# Antibody Fv design against fumarate hydratase

The target is fumarate hydratase from Enterobacterales, possibly a single domain of it: MDTDDQRREQVDQEVGCAVRRLIEENKAIDRDHLVAMLQLIQRDEAGTPREAALAAAAQLVALGK

The starting Fv, numbered sequentially along each chain: VH: EVQLVESGGGLVQPGGSLRLSCVASGFTFSDDGMNWVRQAPGKGLEWLSYINGDGNKAYYADSVKGRFTISRDNAKNSMYLQMNSLRAEDTAVYYCVRVERREEDGLLIVLWGSWGQGTLVTVSS VL: DIVMTQSPLSLPVTPGEPASISCRSSQSLTLLDISLVDWYLQKPGQSPQLLIYLSDIRLSGVPDRFSGSGSGTDFTLKISRVEAEDVGVYYCMQYMDARTFGQGTRLEIK

Co-folded model of the target and the binder:
Amino acid sequence: MDTDDQRREQVDQEVGCAVRRLIEENKAIDRDHLVAMLQLIQRDEAGTPREAALAAAAQLVALGK
Amino acid sequence: EVQLVESGGGLVQPGGSLRLSCVASGFTFSDDGMNWVRQAPGKGLEWLSYINGDGNKAYYADSVKGRFTISRDNAKNSMYLQMNSLRAEDTAVYYCVRVERREEDGLLIVLWGSWGQGTLVTVSS
Amino acid sequence: DIVMTQSPLSLPVTPGEPASISCRSSQSLTLLDISLVDWYLQKPGQSPQLLIYLSDIRLSGVPDRFSGSGSGTDFTLKISRVEAEDVGVYYCMQYMDARTFGQGTRLEIK
Repeated sequence: MDTDDQRREQVDQEVGCAVRRLIEENKAIDRDHLVAMLQLIQRDEAGTPREAALAAAAQLVALGK
Repeated sequence: EVQLVESGGGLVQPGGSLRLSCVASGFTFSDDGMNWVRQAPGKGLEWLSYINGDGNKAYYADSVKGRFTISRDNAKNSMYLQMNSLRAEDTAVYYCVRVERREEDGLLIVLWGSWGQGTLVTVSS
Repeated sequence: DIVMTQSPLSLPVTPGEPASISCRSSQSLTLLDISLVDWYLQKPGQSPQLLIYLSDIRLSGVPDRFSGSGSGTDFTLKISRVEAEDVGVYYCMQYMDARTFGQGTRLEIK
């Protein structure tokens, strides 16, 4: 199986996780809120297997990709 | 001012145990994940372990897994590294490292922005 | 187990001249155009300090003579004009999978 496809899916999963957290916290869903949420999660996950996908997700959303 | 102060280093025989401490100040300790990193004399840096802000997730490098245990006490602004079954190759300066979120050039980033000064562990017969 | 290999390991430089430090990884460190590589400087007698994150973004307070570049498996830190305060050991670090550092490049004034 392609490791790049698995990592891309992990990035998409982290974006989805952050969106659900925003909904749960009654916050607006827009670029700024999503980046902030991803980076809040990343700070708590830096050093775990999730770190790479969270870091990439935050930067991709910040760049509008 | 952010400060991280390591302590508990010293001389220990192979097979022995030692507990390192890192006392933090100048930020809300429980918000941030923390790491231990070591540097053997004349050698490079090696990441050892990570603990998240709540203290309920911990990860280890393969070289220390099963021998070292990271923990934290948020009420005391402290992080610990319990080191068991020490070997000569564990001789190093041990640093505690803070994971923080910082605004840089209009963007938020997550980085290892604060390092302590280190505490020396020597494992020798 | 991503291996980070730096070159050169020792880099004597005349003040005012450029310096270039290479870091190569055993696997790609680029995920959807985001490169998970940071650069640190450890000055003599000090703990490491972050200079460059995500391969090419300079931390505030780091002089603009420092720049980072690269993608995939090849990354470079450049100093356009070396100053005496730049002496120390430079490390690259990846965080694509766990965290590993290069062996370090000792920059010295000759």

All structures and binding effects here are computed predictions, not laboratory measurements.

## VL L32F

Replacing Leu32 in CDR-L1 with phenylalanine leaves predicted binding about level. The ring rests against the same target residues as the leucine: Arg8, Val11 and Leu60. Although VH Leu108 picks up the target's Ala36, the extra bulk brings no evident benefit, and the starting design remains the baseline.

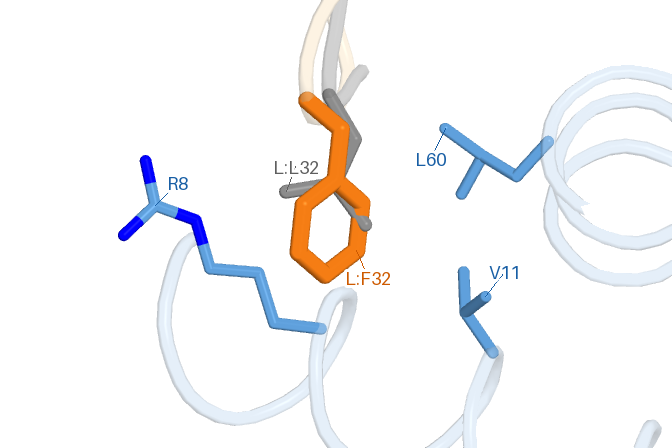
VL L32F beside the target's Arg8, Val11 and Leu60, with the old side chain gray, the new one orange and target residues blue. Here and below, any dashes link polar atoms that lie close in one sampled model; only those that persist from model to model count as bonds in the text.

## VH D54V and Y59F

This CDR-H2 candidate is inferior by the score and is dropped. Asp54 only grazes the target's Asp44, and valine makes no lasting contact. Tyr59 lies against the target's Thr48 and Pro49, while phenylalanine keeps just Thr48. The missing hydroxyl may matter, but the two replacements cannot be separated.

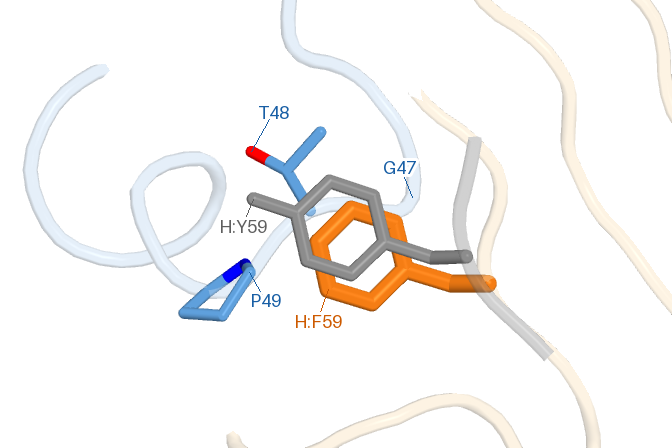
VH Y59F with the target's Gly47, Thr48 and Pro49.

## VL L32W and Y95N

The model rates this pair less likely to bind, so the baseline stands. Tryptophan covers the same target patch as Leu32. In CDR-L3, Tyr95 leans on the target's Glu51, whereas the shorter asparagine only brushes Ala52. The Fv also shifts, and VH Asp31 loses its backbone hydrogen bond to the target's Arg43. Either replacement could be responsible.

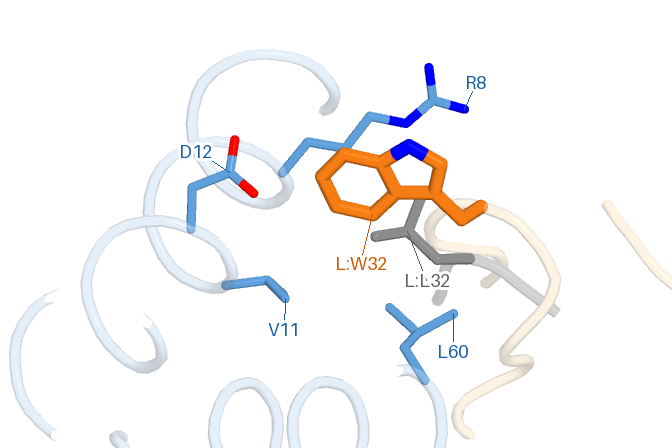
VL L32W with the target's Arg8, Val11, Asp12 and Leu60.

## VH G106I and VL L36F

Together these replacements are predicted to boost binding greatly, and both enter the baseline. Gly106 in CDR-H3 has no stable contact, while isoleucine packs against the target's Ala62 and forms a backbone hydrogen bond with Gln39. In CDR-L1, Leu36 touches the target's Ala52, and phenylalanine spans both Ala52 and Ala55.

Small alanines leave room on a helix face, which larger hydrophobic side chains plausibly fill. The Fv also settles into a new position, where VH Lys57 forms a salt bridge with the target's Asp44 and VH Arg101 sits near its Arg43. Neither replacement can take the credit alone.

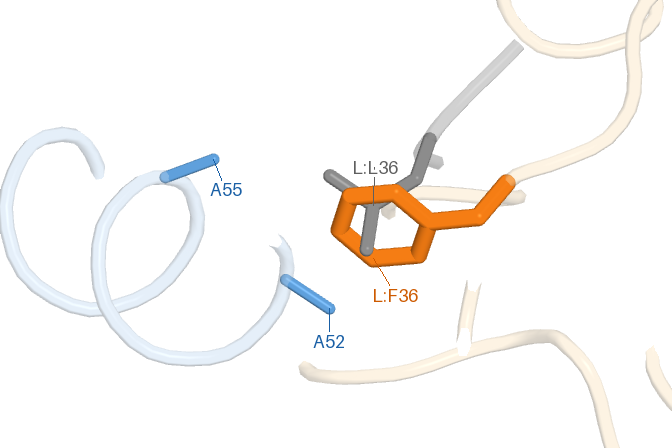
VL L36F with the target's Ala52 and Ala55.

## VH R101H

Histidine at this CDR-H3 position is superior by the score and is carried forward. Arg101 presses against the target's Arg43, putting two positive charges close together. Histidine, mostly uncharged at neutral pH, keeps the packing, so relief of repulsion is the likely explanation.

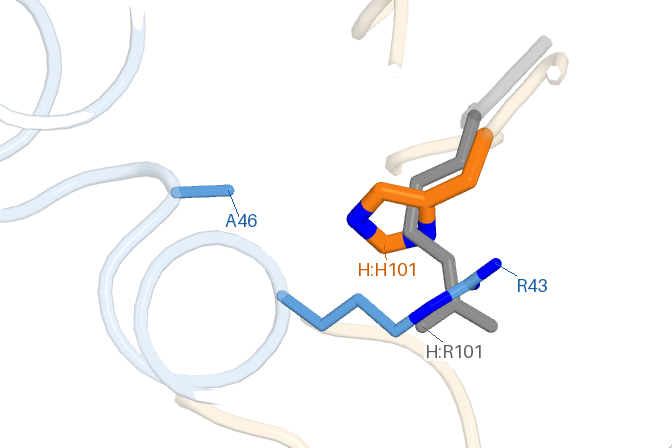
VH R101H with the target's Arg43 and Ala46.

## VL Y95Q and D97A

Predicted binding is sharply diminished by this CDR-L3 pair, which is not kept. Glutamine gives up the contact of Tyr95 with the target's Glu51 and hardly reaches Ala52. Position 97 trades a faint contact with the target's Arg7 for an equally faint one with Pro49. Both setbacks involving Tyr95 swap its ring for an amide, suggesting that the ring is useful, though each includes a second replacement.

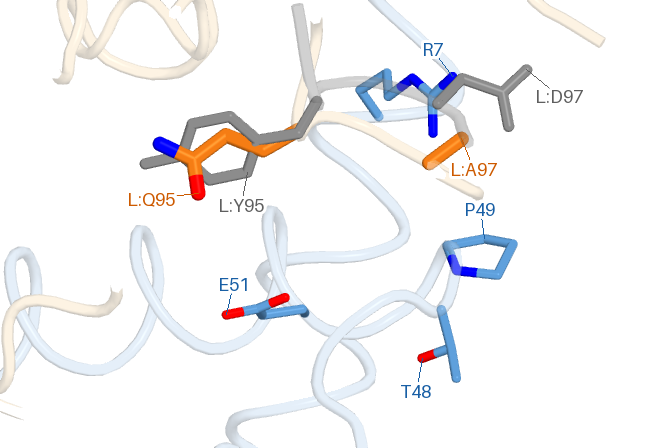
VL Y95Q and D97A with the target's Arg7, Thr48, Pro49 and Glu51.

## VH N52A and V110K

By the model, this candidate is far less likely to bind, and the baseline holds. Asn52 in CDR-H2 hydrogen-bonds to the target's Asp44, which an alanine side chain cannot do. In CDR-H3, Val110 packs against the target's Ala46, while lysine reaches Glu51 without forming a salt bridge. The VH Lys57 bridge to Asp44 and the VL Tyr95 contact with Glu51 also disappear, so the cost may be spread over several sites.

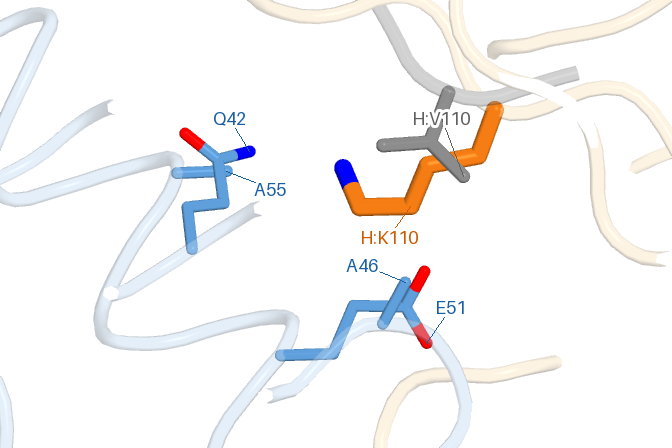
VH V110K with the target's Gln42, Ala46, Glu51 and Ala55.

## VL F36I and M96W

These replacements are markedly inferior by the score and are discarded. Isoleucine retains the target's Ala52 but loses Ala55, which Phe36 covers. In CDR-L3, tryptophan keeps the contact of Met96 with the target's Arg7 and adds Ala52 and Ala53. Elsewhere, VH Asn52 loses its bond to Asp44 and VH Ile106 leaves Leu63, so the bulky indole may gain its contacts at the expense of the overall fit.

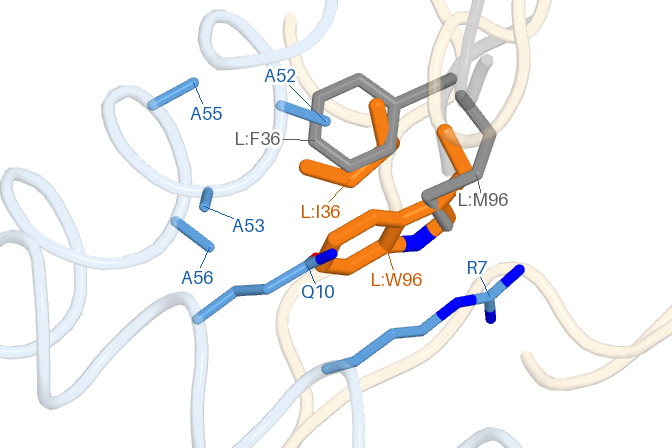
VL M96W and F36I with the target's Arg7, Gln10, Ala52, Ala53, Ala55 and Ala56.

## VH D54Y and Y59L

This combination is predicted to diminish binding and is set aside. Tyrosine at 54 removes a negative charge near the target's Asp44 but finds no steady partner. Leucine at 59 holds the target's Thr48 and loses Pro49, as phenylalanine does, and VL Tyr95 comes away from Glu51. Any relief of repulsion appears too small to compensate.

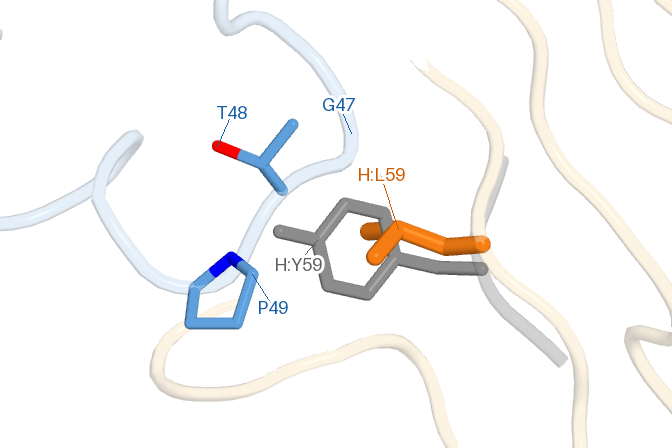
VH Y59L with the target's Gly47, Thr48 and Pro49.

## VH Y59T and VL S55A

The model finds this candidate more likely to bind, and it becomes the baseline. Like Tyr59, threonine packs against the target's Thr48, and it gains a hydrogen bond to the backbone of Ala46. Around it, VH Trp47 meets the target's Gly47 and VH Tyr50 bonds to the Arg43 backbone, although the Lys57 salt bridge goes. Position 55 in CDR-L2 has no stable target contact before or after.

Threonine also gives up Pro49, so that loss alone cannot explain the phenylalanine and leucine results. A small hydroxyl-bearing residue may suit the exposed backbone of this target loop, though an indirect effect of S55A remains possible.

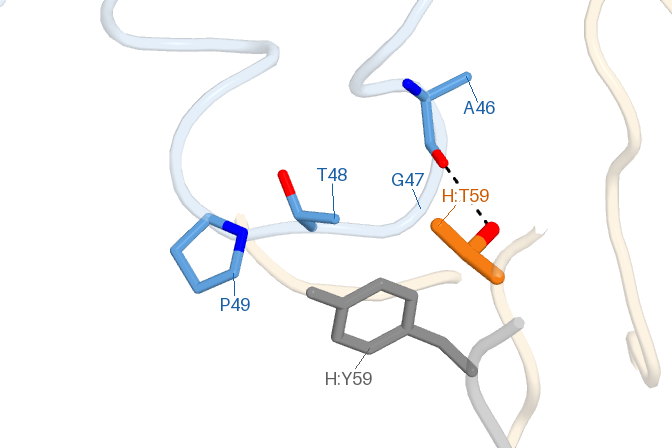
VH Y59T with the target's Ala46, Gly47, Thr48 and Pro49.

## VH A58T and L107Q

The score is essentially unchanged, and neither replacement is adopted. Position 58 in CDR-H2 stays clear of the target. In CDR-H3, Leu107 skims the target's Gln39, Ala55 and Gln59, while glutamine hydrogen-bonds to Gln59. Meanwhile VH Thr59 loses its bond to Ala46 and VH Tyr50 switches backbone partners, so gains and losses may cancel.

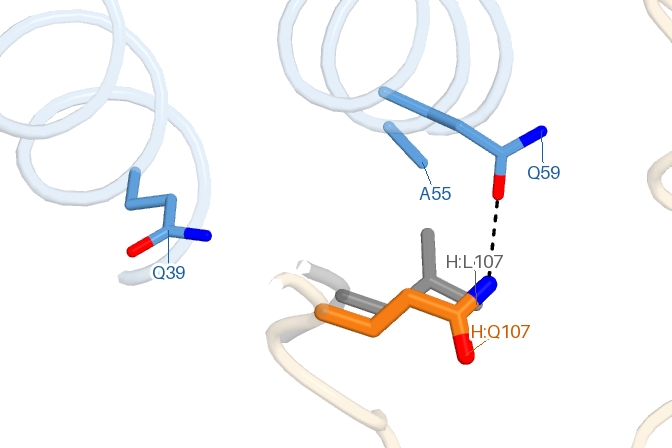
VH L107Q with the target's Gln39, Ala55 and Gln59.

## VH L108Y and VL L31V

A steep drop in predicted binding rules out this pair. Leu31 in CDR-L1 nestles among the target's Arg7, Arg8, Val11 and Ala56, and the shorter valine reaches only Ala56. In CDR-H3, tyrosine keeps the packing of Leu108 against the target's Gln39 and Gln42 and hydrogen-bonds to Arg43. However, the backbone bond to Gln42 is lost, as is the salt bridge from VH Glu103 to Arg43. Both replacements plausibly contribute.

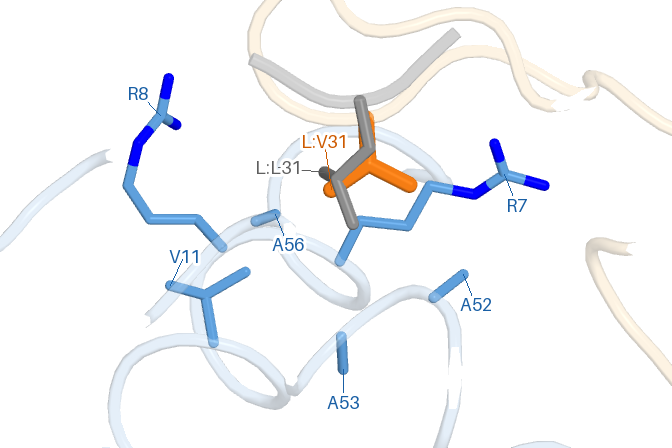
VL L31V with the target's Arg7, Arg8, Val11, Ala52, Ala53 and Ala56.

## VH L108I and VL D97N

This candidate is inferior by the score, leaving the baseline in place. Isoleucine preserves the backbone bond to the target's Gln42 and the packing against Gln39 and Arg43, but no longer packs against Gln42. Asp97 rests on the target's Pro49, whereas asparagine only grazes it and Arg7. The backbone bonds made by VH Tyr50 and Thr59 also go, suggesting that even conservative replacements can unsettle the fit.

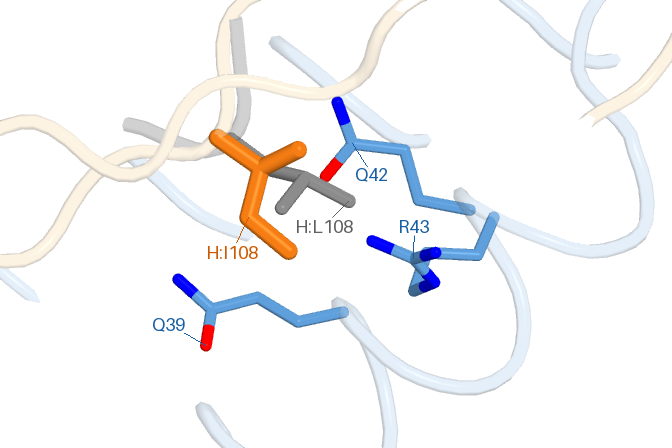
VH L108I with the target's Gln39, Gln42 and Arg43.

## VH I106M and VL I34S

These replacements make the Fv less likely to bind, by the model, and are not retained. Ile106 by now covers the target's Gln59, Ala62 and Leu63. Methionine keeps only Ala62 of these, adding Arg31 and a backbone bond to Gln39. In CDR-L1, serine exchanges the packing of Ile34 against the target's Ala56 and Gln59 for a hydrogen bond to Gln59. The new polar contacts seem a poor trade for hydrophobic cover on this helix.

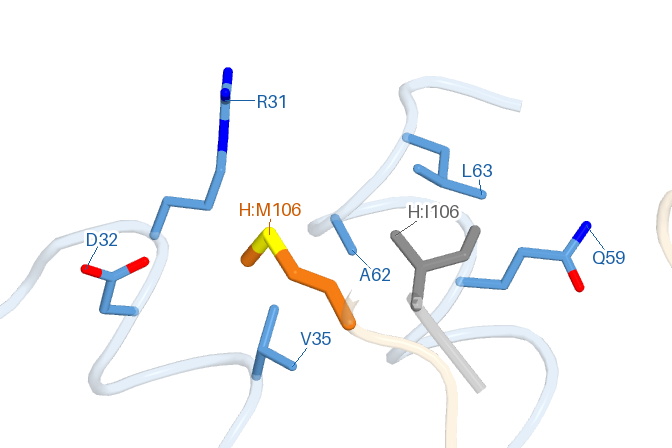
VH I106M with the target's Arg31, Asp32, Val35, Gln59, Ala62 and Leu63.

## VH N52D and VL M96L

The pair is predicted to diminish binding severely and is rejected. Leucine touches the target's Arg7 just as Met96 does. Aspartate at 52 loses the asparagine's hydrogen bond to the target's Asp44, as expected when a carboxylate replaces an amide donor beside another acid. Alanine loses the same bond, which points to Asn52 as important, although neither replacement is tested alone.

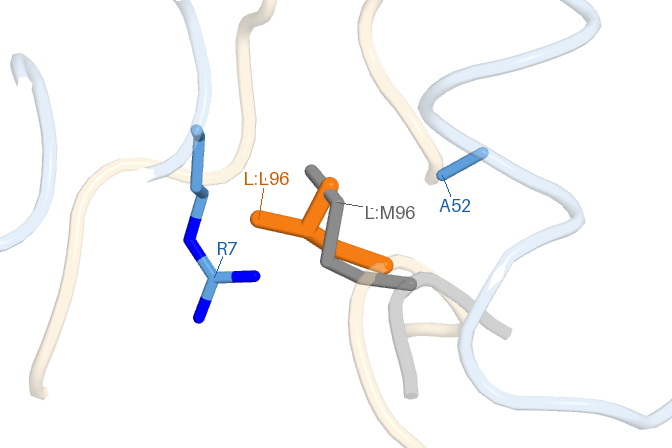
VL M96L with the target's Arg7 and Ala52.

## VL L59Y

With tyrosine at this CDR-L2 position, the candidate is about as likely to bind as the baseline, by the model, and is not adopted. Neither leucine nor tyrosine makes lasting contact with the target. VL Arg99 loses its contact with the target's Ala46 at no clear cost.

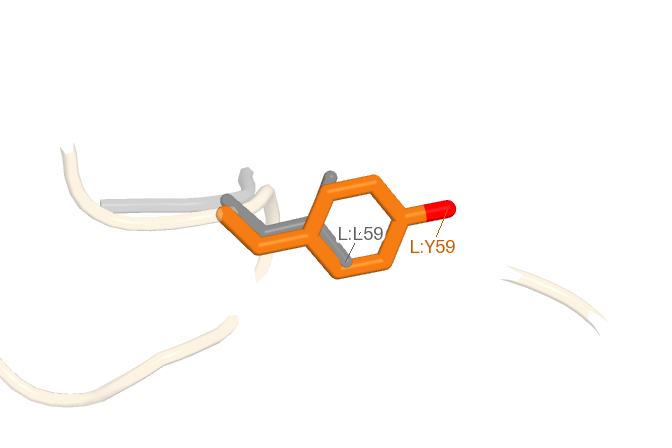
VL L59Y, with no target residue near enough to be drawn.

## Final design

The best design carries VH Y59T, R101H and G106I with VL L36F and S55A. It is far superior to the start by the score, and its interface is modelled with confidence.

Its sequence: VH: EVQLVESGGGLVQPGGSLRLSCVASGFTFSDDGMNWVRQAPGKGLEWLSYINGDGNKATYADSVKGRFTISRDNAKNSMYLQMNSLRAEDTAVYYCVRVEHREEDILLIVLWGSWGQGTLVTVSS VL: DIVMTQSPLSLPVTPGEPASISCRSSQSLTLLDISFVDWYLQKPGQSPQLLIYLADIRLSGVPDRFSGSGSGTDFTLKISRVEAEDVGVYYCMQYMDARTFGQGTRLEIK

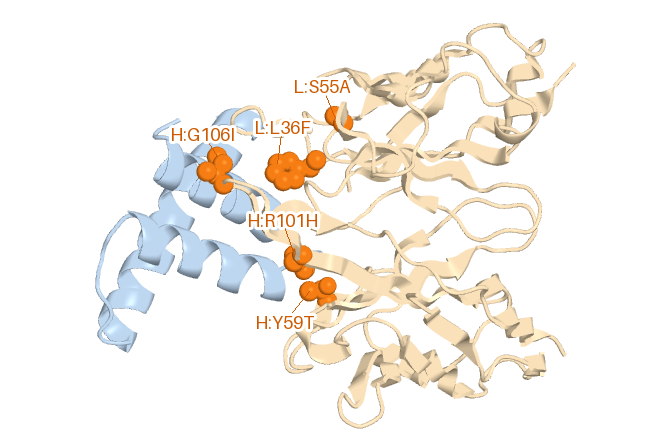
The final complex, with the target pale blue, the Fv pale orange and side chains that differ from the start as orange spheres.

## What the target wants from a binder

The predictions favor substantial hydrophobic side chains along the target helix running from Ala52 to Leu63: VL Phe36 over Ala52 and Ala55, VL Ile34 over Ala56 and Gln59, and VH Ile106 over Gln59, Ala62 and Leu63. Leucine suits VL 31, linking Ala56 to the Arg7–Val11 patch, and VH 108, against Gln39, Gln42 and Arg43.

From the target's Arg43 to Thr48, they favor well-placed polar groups: VH Asn52 donating a hydrogen bond to Asp44, with VH Tyr50 and Thr59 meeting the backbone. Arg43 is best served by a largely neutral VH His101 and the acidic VH Glu103, while the target's Glu51 pairs with VL Arg99.

The predictions argue against arginine at VH 101, alanine or aspartate at VH 52, amides in place of VL Tyr95, and shrinking the hydrophobic residues of CDR-L1. Added bulk at VL 32 or 96 brings no predicted gain. Apart from R101H, the gains and losses come from paired replacements, so most of these single-position preferences remain inferences.